User: What chemical problem does this site on D-ribose pyranase from Mycoplasmatota pose?

Advisor: It mixes greasy side chains with acidic groups and backbone edges. A binder must cover the former without leaving the latter short of polar partners. All structures and binding effects here are predictions from computation, not measurements.

User: The target is: MFKNAKHLLNSKLNSLIAQLGHFDEITISDAGLPIPKDPSIKVIDLSLIEGIPSFQDVVNAIVENLAIEEMIFASEIKEFNPKNYNQFEKTDIKIRFVNHEEFKQRTHHSKAIIRTGEQTPYANVILICGVNF

The starting minibinder is: SEEILERFKALNRIFREERRAPIKDEKERKRFLTIVGRERLKVAESEEFRRALRELFGESEEEARRFVEQVKEVLRKQLEEEGLDYEEIKRSL

Co-folded model of the target and the binder:
Amino acid sequence: MFKNAKHLLNSKLNSLIAQLGHFDEITISDAGLPIPKDPSIKVIDLSLIEGIPSFQDVVNAIVENLAIEEMIFASEIKEFNPKNYNQFEKTDIKIRFVNHEEFKQRTHHSKAIIRTGEQTPYANVILICGVNF
Amino acid sequence: SEEILERFKALNRIFREERRAPIKDEKERKRFLTIVGRERLKVAESEEFRRALRELFGESEEEARRFVEQVKEVLRKQLEEEGLDYEEIKRSL
Repeated sequence: MFKNAKHLLNSKLNSLIAQLGHFDEITISDAGLPIPKDPSIKVIDLSLIEGIPSFQDVVNAIVENLAIEEMIFASEIKEFNPKNYNQFEKTDIKIRFVNHEEFKQRTHHSKAIIRTGEQTPYANVILICGVNF
Repeated sequence: SEEILERFKALNRIFREERRAPIKDEKERKRFLTIVGRERLKVAESEEFRRALRELFGESEEEARRFVEQVKEVLRKQLEEEGLDYEEIKRSL
């Protein structure tokens, strides 16, 4: 599936993407990130079994189908999970870091949280939507 | 098709909870993990499961089969981490 990232077949993801506008935020999370209790935040839980789908697979699928203006990571990812961060070092997308506590607070602004099966720490990103013009 | 995925997730939770429980009787613990592990493998090898993954993640039979193989690899590792014989359990299906 993720080799053919142009075609997201998950109906909930496709519906979400169709509703997103400029500056809307979504979070792609590892399996352990606390989910805000706010019922207005949509939770799309893709986790199937430990590690599947991976953070990388889900992020890659989303950014192939959604215009992204900025990515926010917890700064801890650089030291404790460089493998999951290093793929973004050469992107043209603006990257910002906040500490993990600030990251968790920021997720309350997300329209949706997409939970992966990822088991490694700090594998979370907030995506700020851009425009496709 | 979502029913098979929910059943699989329930089996995963049961397996995980038993792995984390305080060990009281290792022989009975391994017996229980073998039973649940066999059920997890039975689901993972079913056509219904593969079709559900195709609908959820993939466009092609090849991609769906690839996801099934990834799932089975996780199941194998978890069984072997618990000292269970994956090939023996697989043959019992």

Residues are the binder's unless we say "target". Leu56 grazes target Asn10, and loop residue Glu59 rests on target His7. Where does p.Leu56Thr/p.Glu59Tyr land relative to the start?

Advisor: Below it, by prediction. Tyr59 lies against target Phe2 instead, Thr56 skims target Leu9 and Asn10, and Lys9 gains packing on target Leu48. Asn12 loses target Ile49, which may contribute, but neither change can be blamed alone.

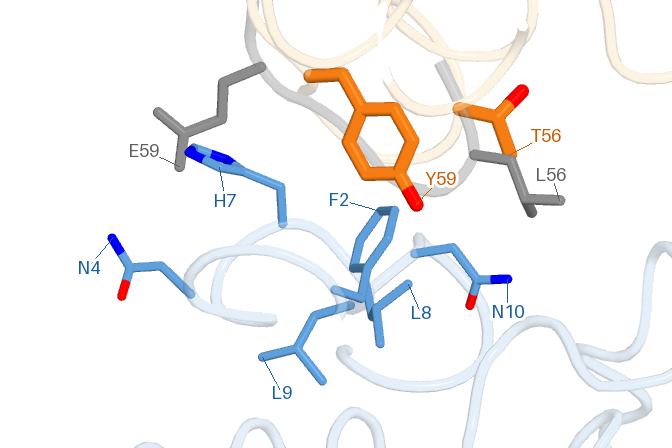
The p.Leu56Thr/p.Glu59Tyr changes with target Phe2, His7 and Asn10, showing old side chains in gray, new ones in orange and target residues in blue. In every panel, a dashed line is a polar contact in that particular model; the text follows the consensus of the predictions, so the two can differ.

User: Phe8, in helix 1, packs against target Ile49; Glu63, in helix 4, has no steady contact. Is p.Phe8Lys/p.Glu63Asp a gain, loss or wash?

Advisor: A large predicted loss, with no reliable bound arrangement. A charged lysine plausibly suits that greasy partner poorly, though the aspartate could also matter.

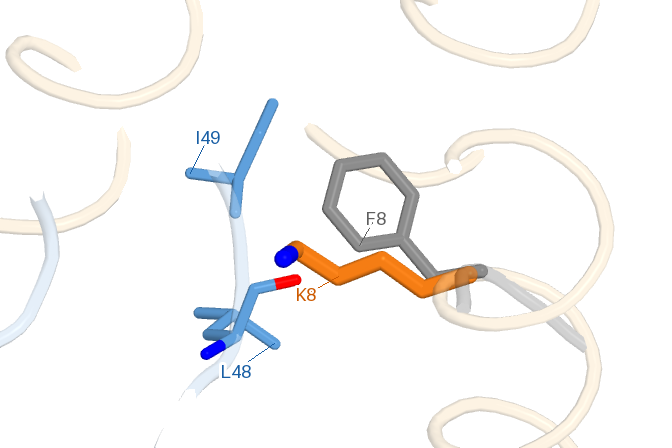
The p.Phe8Lys change with target Leu48 and Ile49, overlaid on the earlier pose.

User: Loop residue Phe57 leans on target Pro53. Which way does p.Phe8Trp/p.Phe57Asn shift affinity?

Advisor: Sharply downward, the prediction says, and the binder's placement becomes uncertain. Tryptophan may be too bulky beside target Ile49, or asparagine too small and polar to replace a ring.

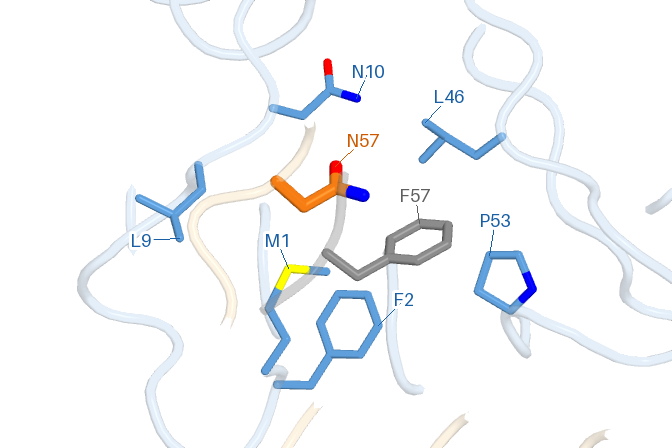
The p.Phe57Asn change with target Phe2, Leu46 and Pro53, overlaid on the earlier pose.

User: Phe49, in helix 3, has no lasting target contact. Together with the ring on target Ile49, is p.Phe8Tyr/p.Phe49Lys a gain or a loss?

Advisor: Seemingly a heavy loss, with no trustworthy complex predicted. Burying tyrosine's hydroxyl could be costly, or Lys49 could disturb the binder's own fold.

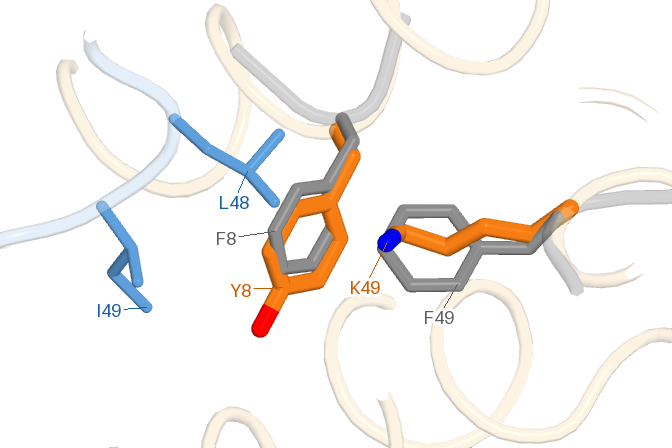
The p.Phe8Tyr/p.Phe49Lys changes with target Leu48 and Ile49, overlaid on the earlier pose.

User: Val71, in helix 4, brushes target Leu48, Ile49 and Ile52, while Phe57 covers target Pro53. Claim: p.Phe57Val/p.Val71Met binds about as well as the start. True or false?

Advisor: False; it is predicted to bind worse. Met71 packs against target Leu48 and Ile52, and Lys9 against target Leu48, but Val57 only grazes target His7. The lost ring may outweigh the added packing.

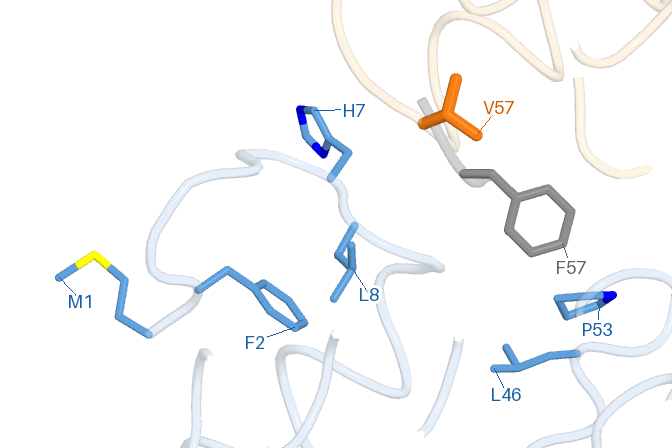
The p.Phe57Val change with target Phe2, His7 and Pro53.

User: Lys9, in helix 1, lightly touches target Asp45, Ser47 and Leu48. Where does p.Lys9Asn/p.Phe57His land?

Advisor: Far below the start in the prediction, with no dependable placement. Asparagine gives up reach and charge near an acid, and histidine is more polar than phenylalanine. Either could hurt.

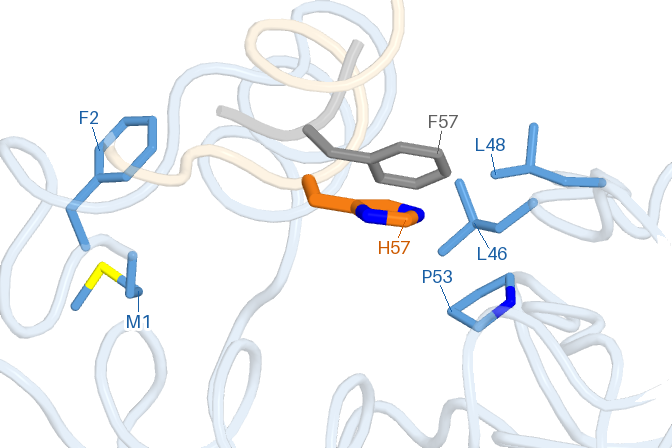
The p.Phe57His change with target Phe2, Leu46 and Pro53.

User: Leu56, in helix 3, skims target Asn10, and Leu75, in helix 4, skims target Ile49. Gain, loss or wash for p.Leu56Gln/p.Leu75Arg?

Advisor: A large computed loss, leaving the bound position unresolved. Arginine's charge beside a greasy isoleucine is one possible cause. The starting design still stands.

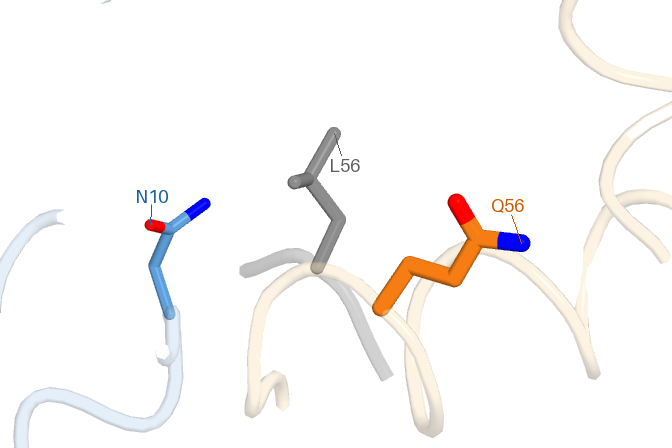
The p.Leu56Gln change with target Asn10, overlaid on the earlier pose.

User: Glu59 rests on target His7, and Phe67, in helix 4, just reaches target Ile52. Predict the direction for p.Glu59Leu/p.Phe67Leu.

Advisor: Upward; predicted affinity rises, and both changes carry forward in the best design so far. Leu59 packs against target Phe2, Leu67 brushes target Met1 and Ile52, and the binder shifts. Tyr59 also reached target Phe2, in a variant that lost, so that contact alone is no guarantee. The smaller Leu67 may permit better seating.

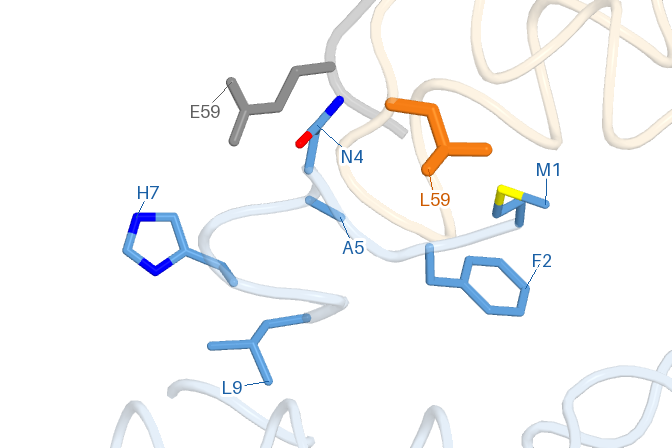
The p.Glu59Leu change with target Met1, Phe2 and His7.

User: In helix 1, Glu6 has no steady partner, and Lys9 still grazes target Asp45, Ser47 and Leu48. Does p.Glu6Arg/p.Lys9Arg help or hurt?

Advisor: Seemingly neither; it is a predicted wash and is not kept. Arg6 stays unengaged. Arg9 forms a salt bridge with target Asp45 and hydrogen bonds to the backbone of target Asp45 and Ser47. Other contacts appear too, but Phe8 loses target Leu48 and Asn12 loses target Ile49, perhaps cancelling the benefit.

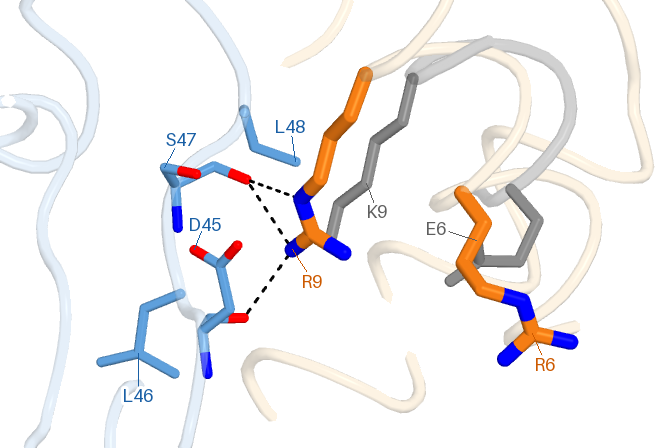
The p.Glu6Arg/p.Lys9Arg changes with target Asp45, Ser47 and Leu48.

User: Arg40, in helix 2, brushes target Ile49 and Glu50; Leu56 brushes target Leu9 and Asn10. Claim: p.Arg40Val/p.Leu56Phe and the best design so far bind about equally.

Advisor: True, as modelled, so neither change is kept. Val40 has no steady contact, while Phe56 and Phe57 settle on target Leu46. Asn12 loses its hydrogen bond to target Leu48's backbone, possibly offsetting the new packing.

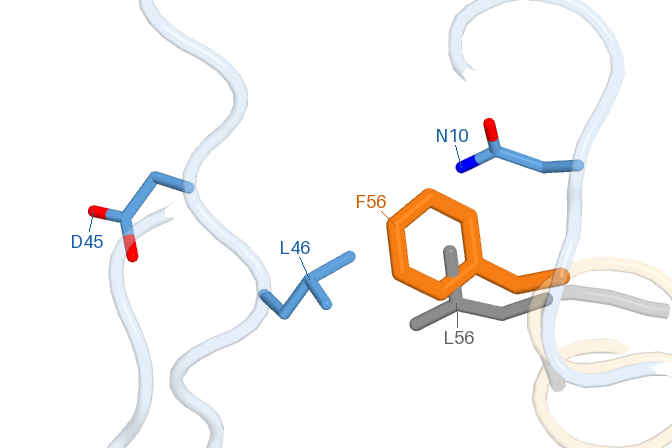
The p.Leu56Phe change with target Asn10, Asp45 and Leu46.

User: In helix 1, Leu5 grazes target Leu48, and Phe8 now covers target Leu48 and Ile49. Where does p.Leu5Phe/p.Phe8Leu land?

Advisor: Below the best design so far, by prediction. Phe5 packs against target Leu48, but Leu8 hardly reaches it, and both position 8 and Asn12 lose target Ile49. Moving the ring one helical turn apparently fails to replace that coverage.

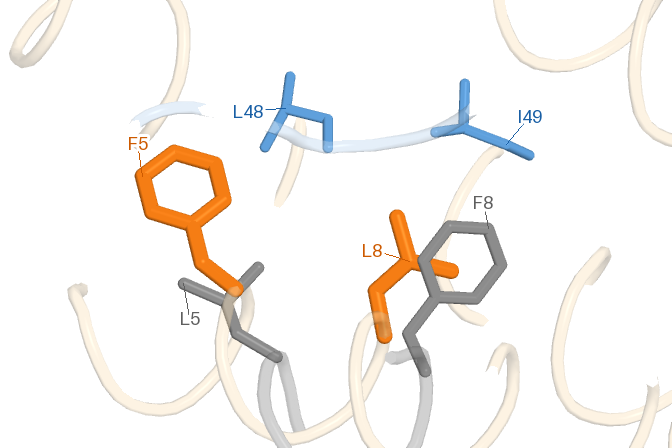
The p.Leu5Phe/p.Phe8Leu changes with target Leu48 and Ile49.

User: In helix 4, Gln70 skims target Met1 and Ile52, and Val71 now sits against target Ile49. Gain, loss or wash for p.Gln70Gly/p.Val71Phe?

Advisor: A large predicted loss, without a credible bound arrangement. Glycine may loosen the helix, or phenylalanine may crowd the space valine fills.

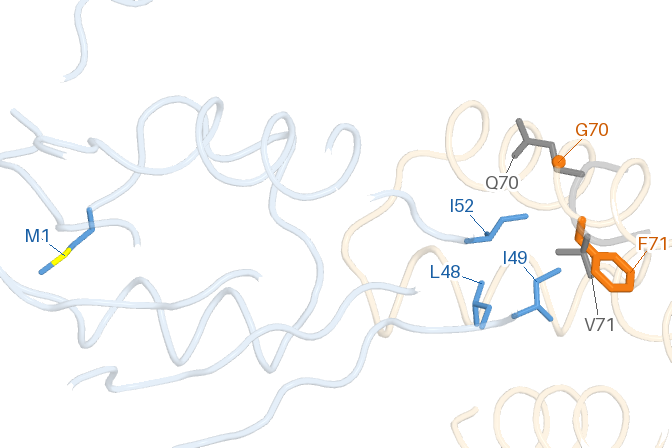
The p.Gln70Gly/p.Val71Phe changes with target Met1, Ile49 and Ile52.

User: Phe57 now contacts target Phe2 and Pro53, and Gln70 lies at the edge of target Met1 and Ile52. Which way does p.Phe57Trp/p.Gln70Lys move affinity?

Advisor: Neither way; predicted affinity is about unchanged, and the variant is set aside. Trp57 adds packing on target Leu8 and Leu48 and a backbone hydrogen bond to target Leu8. Lys70 lies along target Met1. A large aromatic seems tolerated at 57, though the contacts don't explain why nothing is gained.

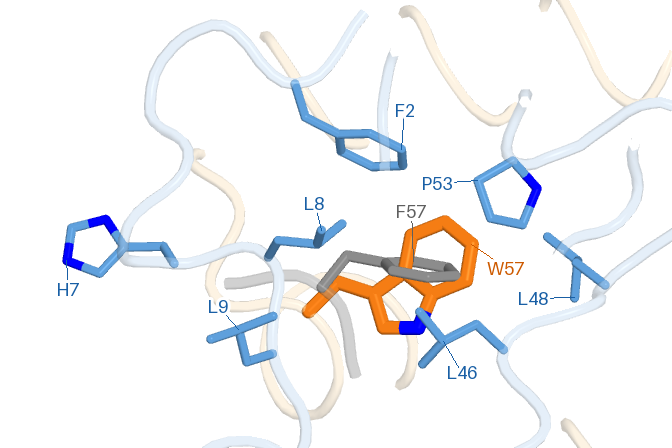
The p.Phe57Trp change with target Phe2, Leu8, Leu48 and Pro53.

User: Phe8 covers target Leu48 and Ile49, and Leu67 brushes target Met1 and Ile52. Is p.Phe8Gln/p.Leu67Phe a gain or a loss?

Advisor: Seemingly a severe loss in the model. Gln8 keeps only target Leu48. Phe67 packs against target Phe2, Ile52 and Pro53, while Leu53 loses target Leu48. Both the missing ring at 8 and the restored bulk at 67 are suspects.

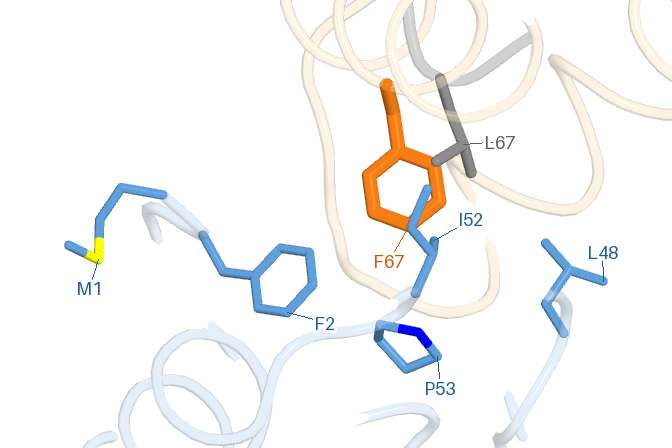
The p.Leu67Phe change with target Phe2, Ile52 and Pro53.

User: Leu56 lightly touches target Leu9 and Asn10, and Gln70 target Met1 and Ile52. Claim: p.Leu56Gln/p.Gln70Leu binds about as well as the best design so far.

Advisor: True by prediction, and it is not adopted. Gln56's backbone hydrogen bonds to target Asn10, and Leu70 rests on target Met1. Tolerance of Gln56 here points toward Arg75 as the earlier problem, although the surrounding design differs.

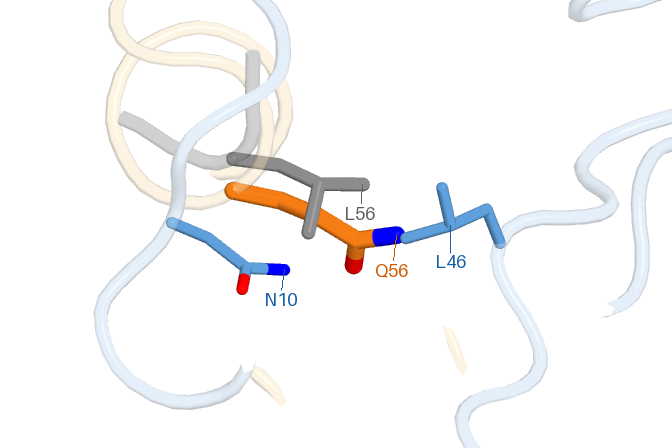
The p.Leu56Gln change with target Asn10 and Leu46.

User: Asn12, in helix 1, hydrogen bonds to target Leu48's backbone and packs against target Ile49. Leu67 grazes target Met1 and Ile52. Where does p.Asn12Ser/p.Leu67Phe land?

Advisor: Far below the best design so far, as computed. The shorter Ser12 loses the hydrogen bond and only skims target Leu48. Phe67 presses on target Leu48 and Ile52, and Leu53 again loses target Leu48. That repeat suggests the ring disrupts seating, though it is never changed alone.

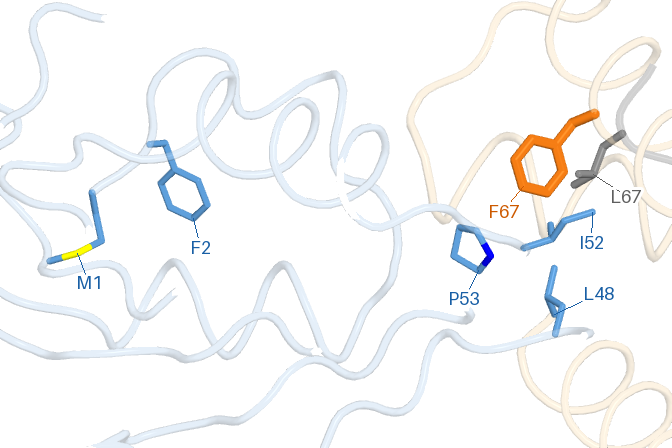
The p.Leu67Phe change with target Leu48 and Ile52.

User: Lys9 brushes target Asp45, Ser47 and Leu48, and loop residue Gly58 has no steady contact. Gain, loss or wash for p.Lys9Arg/p.Gly58Pro?

Advisor: A large predicted gain, and both changes are kept. Arg9 makes a salt bridge with target Asp45 and hydrogen bonds to target Ser47 and the backbone of both. Pro58 packs against target His7, Leu9 and Asn10. The binder shifts: Arg40 pairs with target Glu50 and Phe57 gains target Leu46 and Leu48, though Asn12 loses target Ile49. Arg9 brought no net gain alongside Arg6, so proline's packing and loop stiffening may matter, alone or together with Arg9.

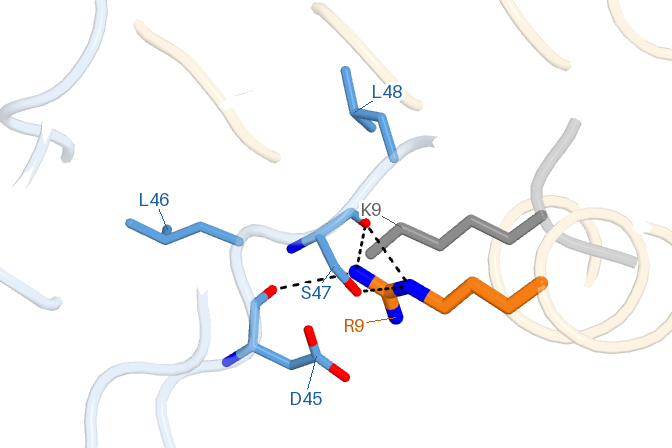
The p.Lys9Arg change with target Asp45, Leu46 and Ser47.

User: Which design is best overall?

Advisor: The one carrying p.Lys9Arg/p.Gly58Pro/p.Glu59Leu/p.Phe67Leu, predicted to bind far better than the start, with a confidently modelled interface: SEEILERFRALNRIFREERRAPIKDEKERKRFLTIVGRERLKVAESEEFRRALRELFPLSEEEARRLVEQVKEVLRKQLEEEGLDYEEIKRSL

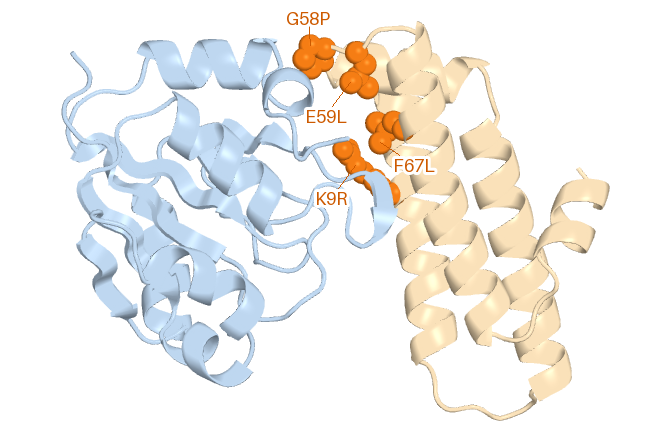
The final complex, with the target pale blue, the binder pale orange and side chains that differ from the start as orange spheres.

User: What does this target want from a binder?

Advisor: The predictions favor a greasy center with polar anchors around it, though paired changes leave individual credit uncertain. Phe8 covers target Leu48 and Ile49, supported by aliphatic Leu53, Val71, Val74 and Leu75. Position 57 appears to need a large, greasy aromatic near target Phe2 and Leu48. Pro58 and Leu59 meet target His7, and Leu67 fits against target Met1, Phe2 and Leu48.

Among the anchors, Arg9 engages target Asp45 and Ser47, and Asn12 bonds to target Leu48's backbone. Arg16, Arg40 and Gln78 meet target Glu50. Glu6 remains near the like-charged target Asp45, a possible weak spot. Positions 56 and 70 tolerate some variety.

The predictions argue against replacing Phe8, small or polar residues at 57, phenylalanine at 67 or 71, glycine at 70, arginine at 75 and shortening Asn12. They also favor preserving this center over adding contacts at its expense.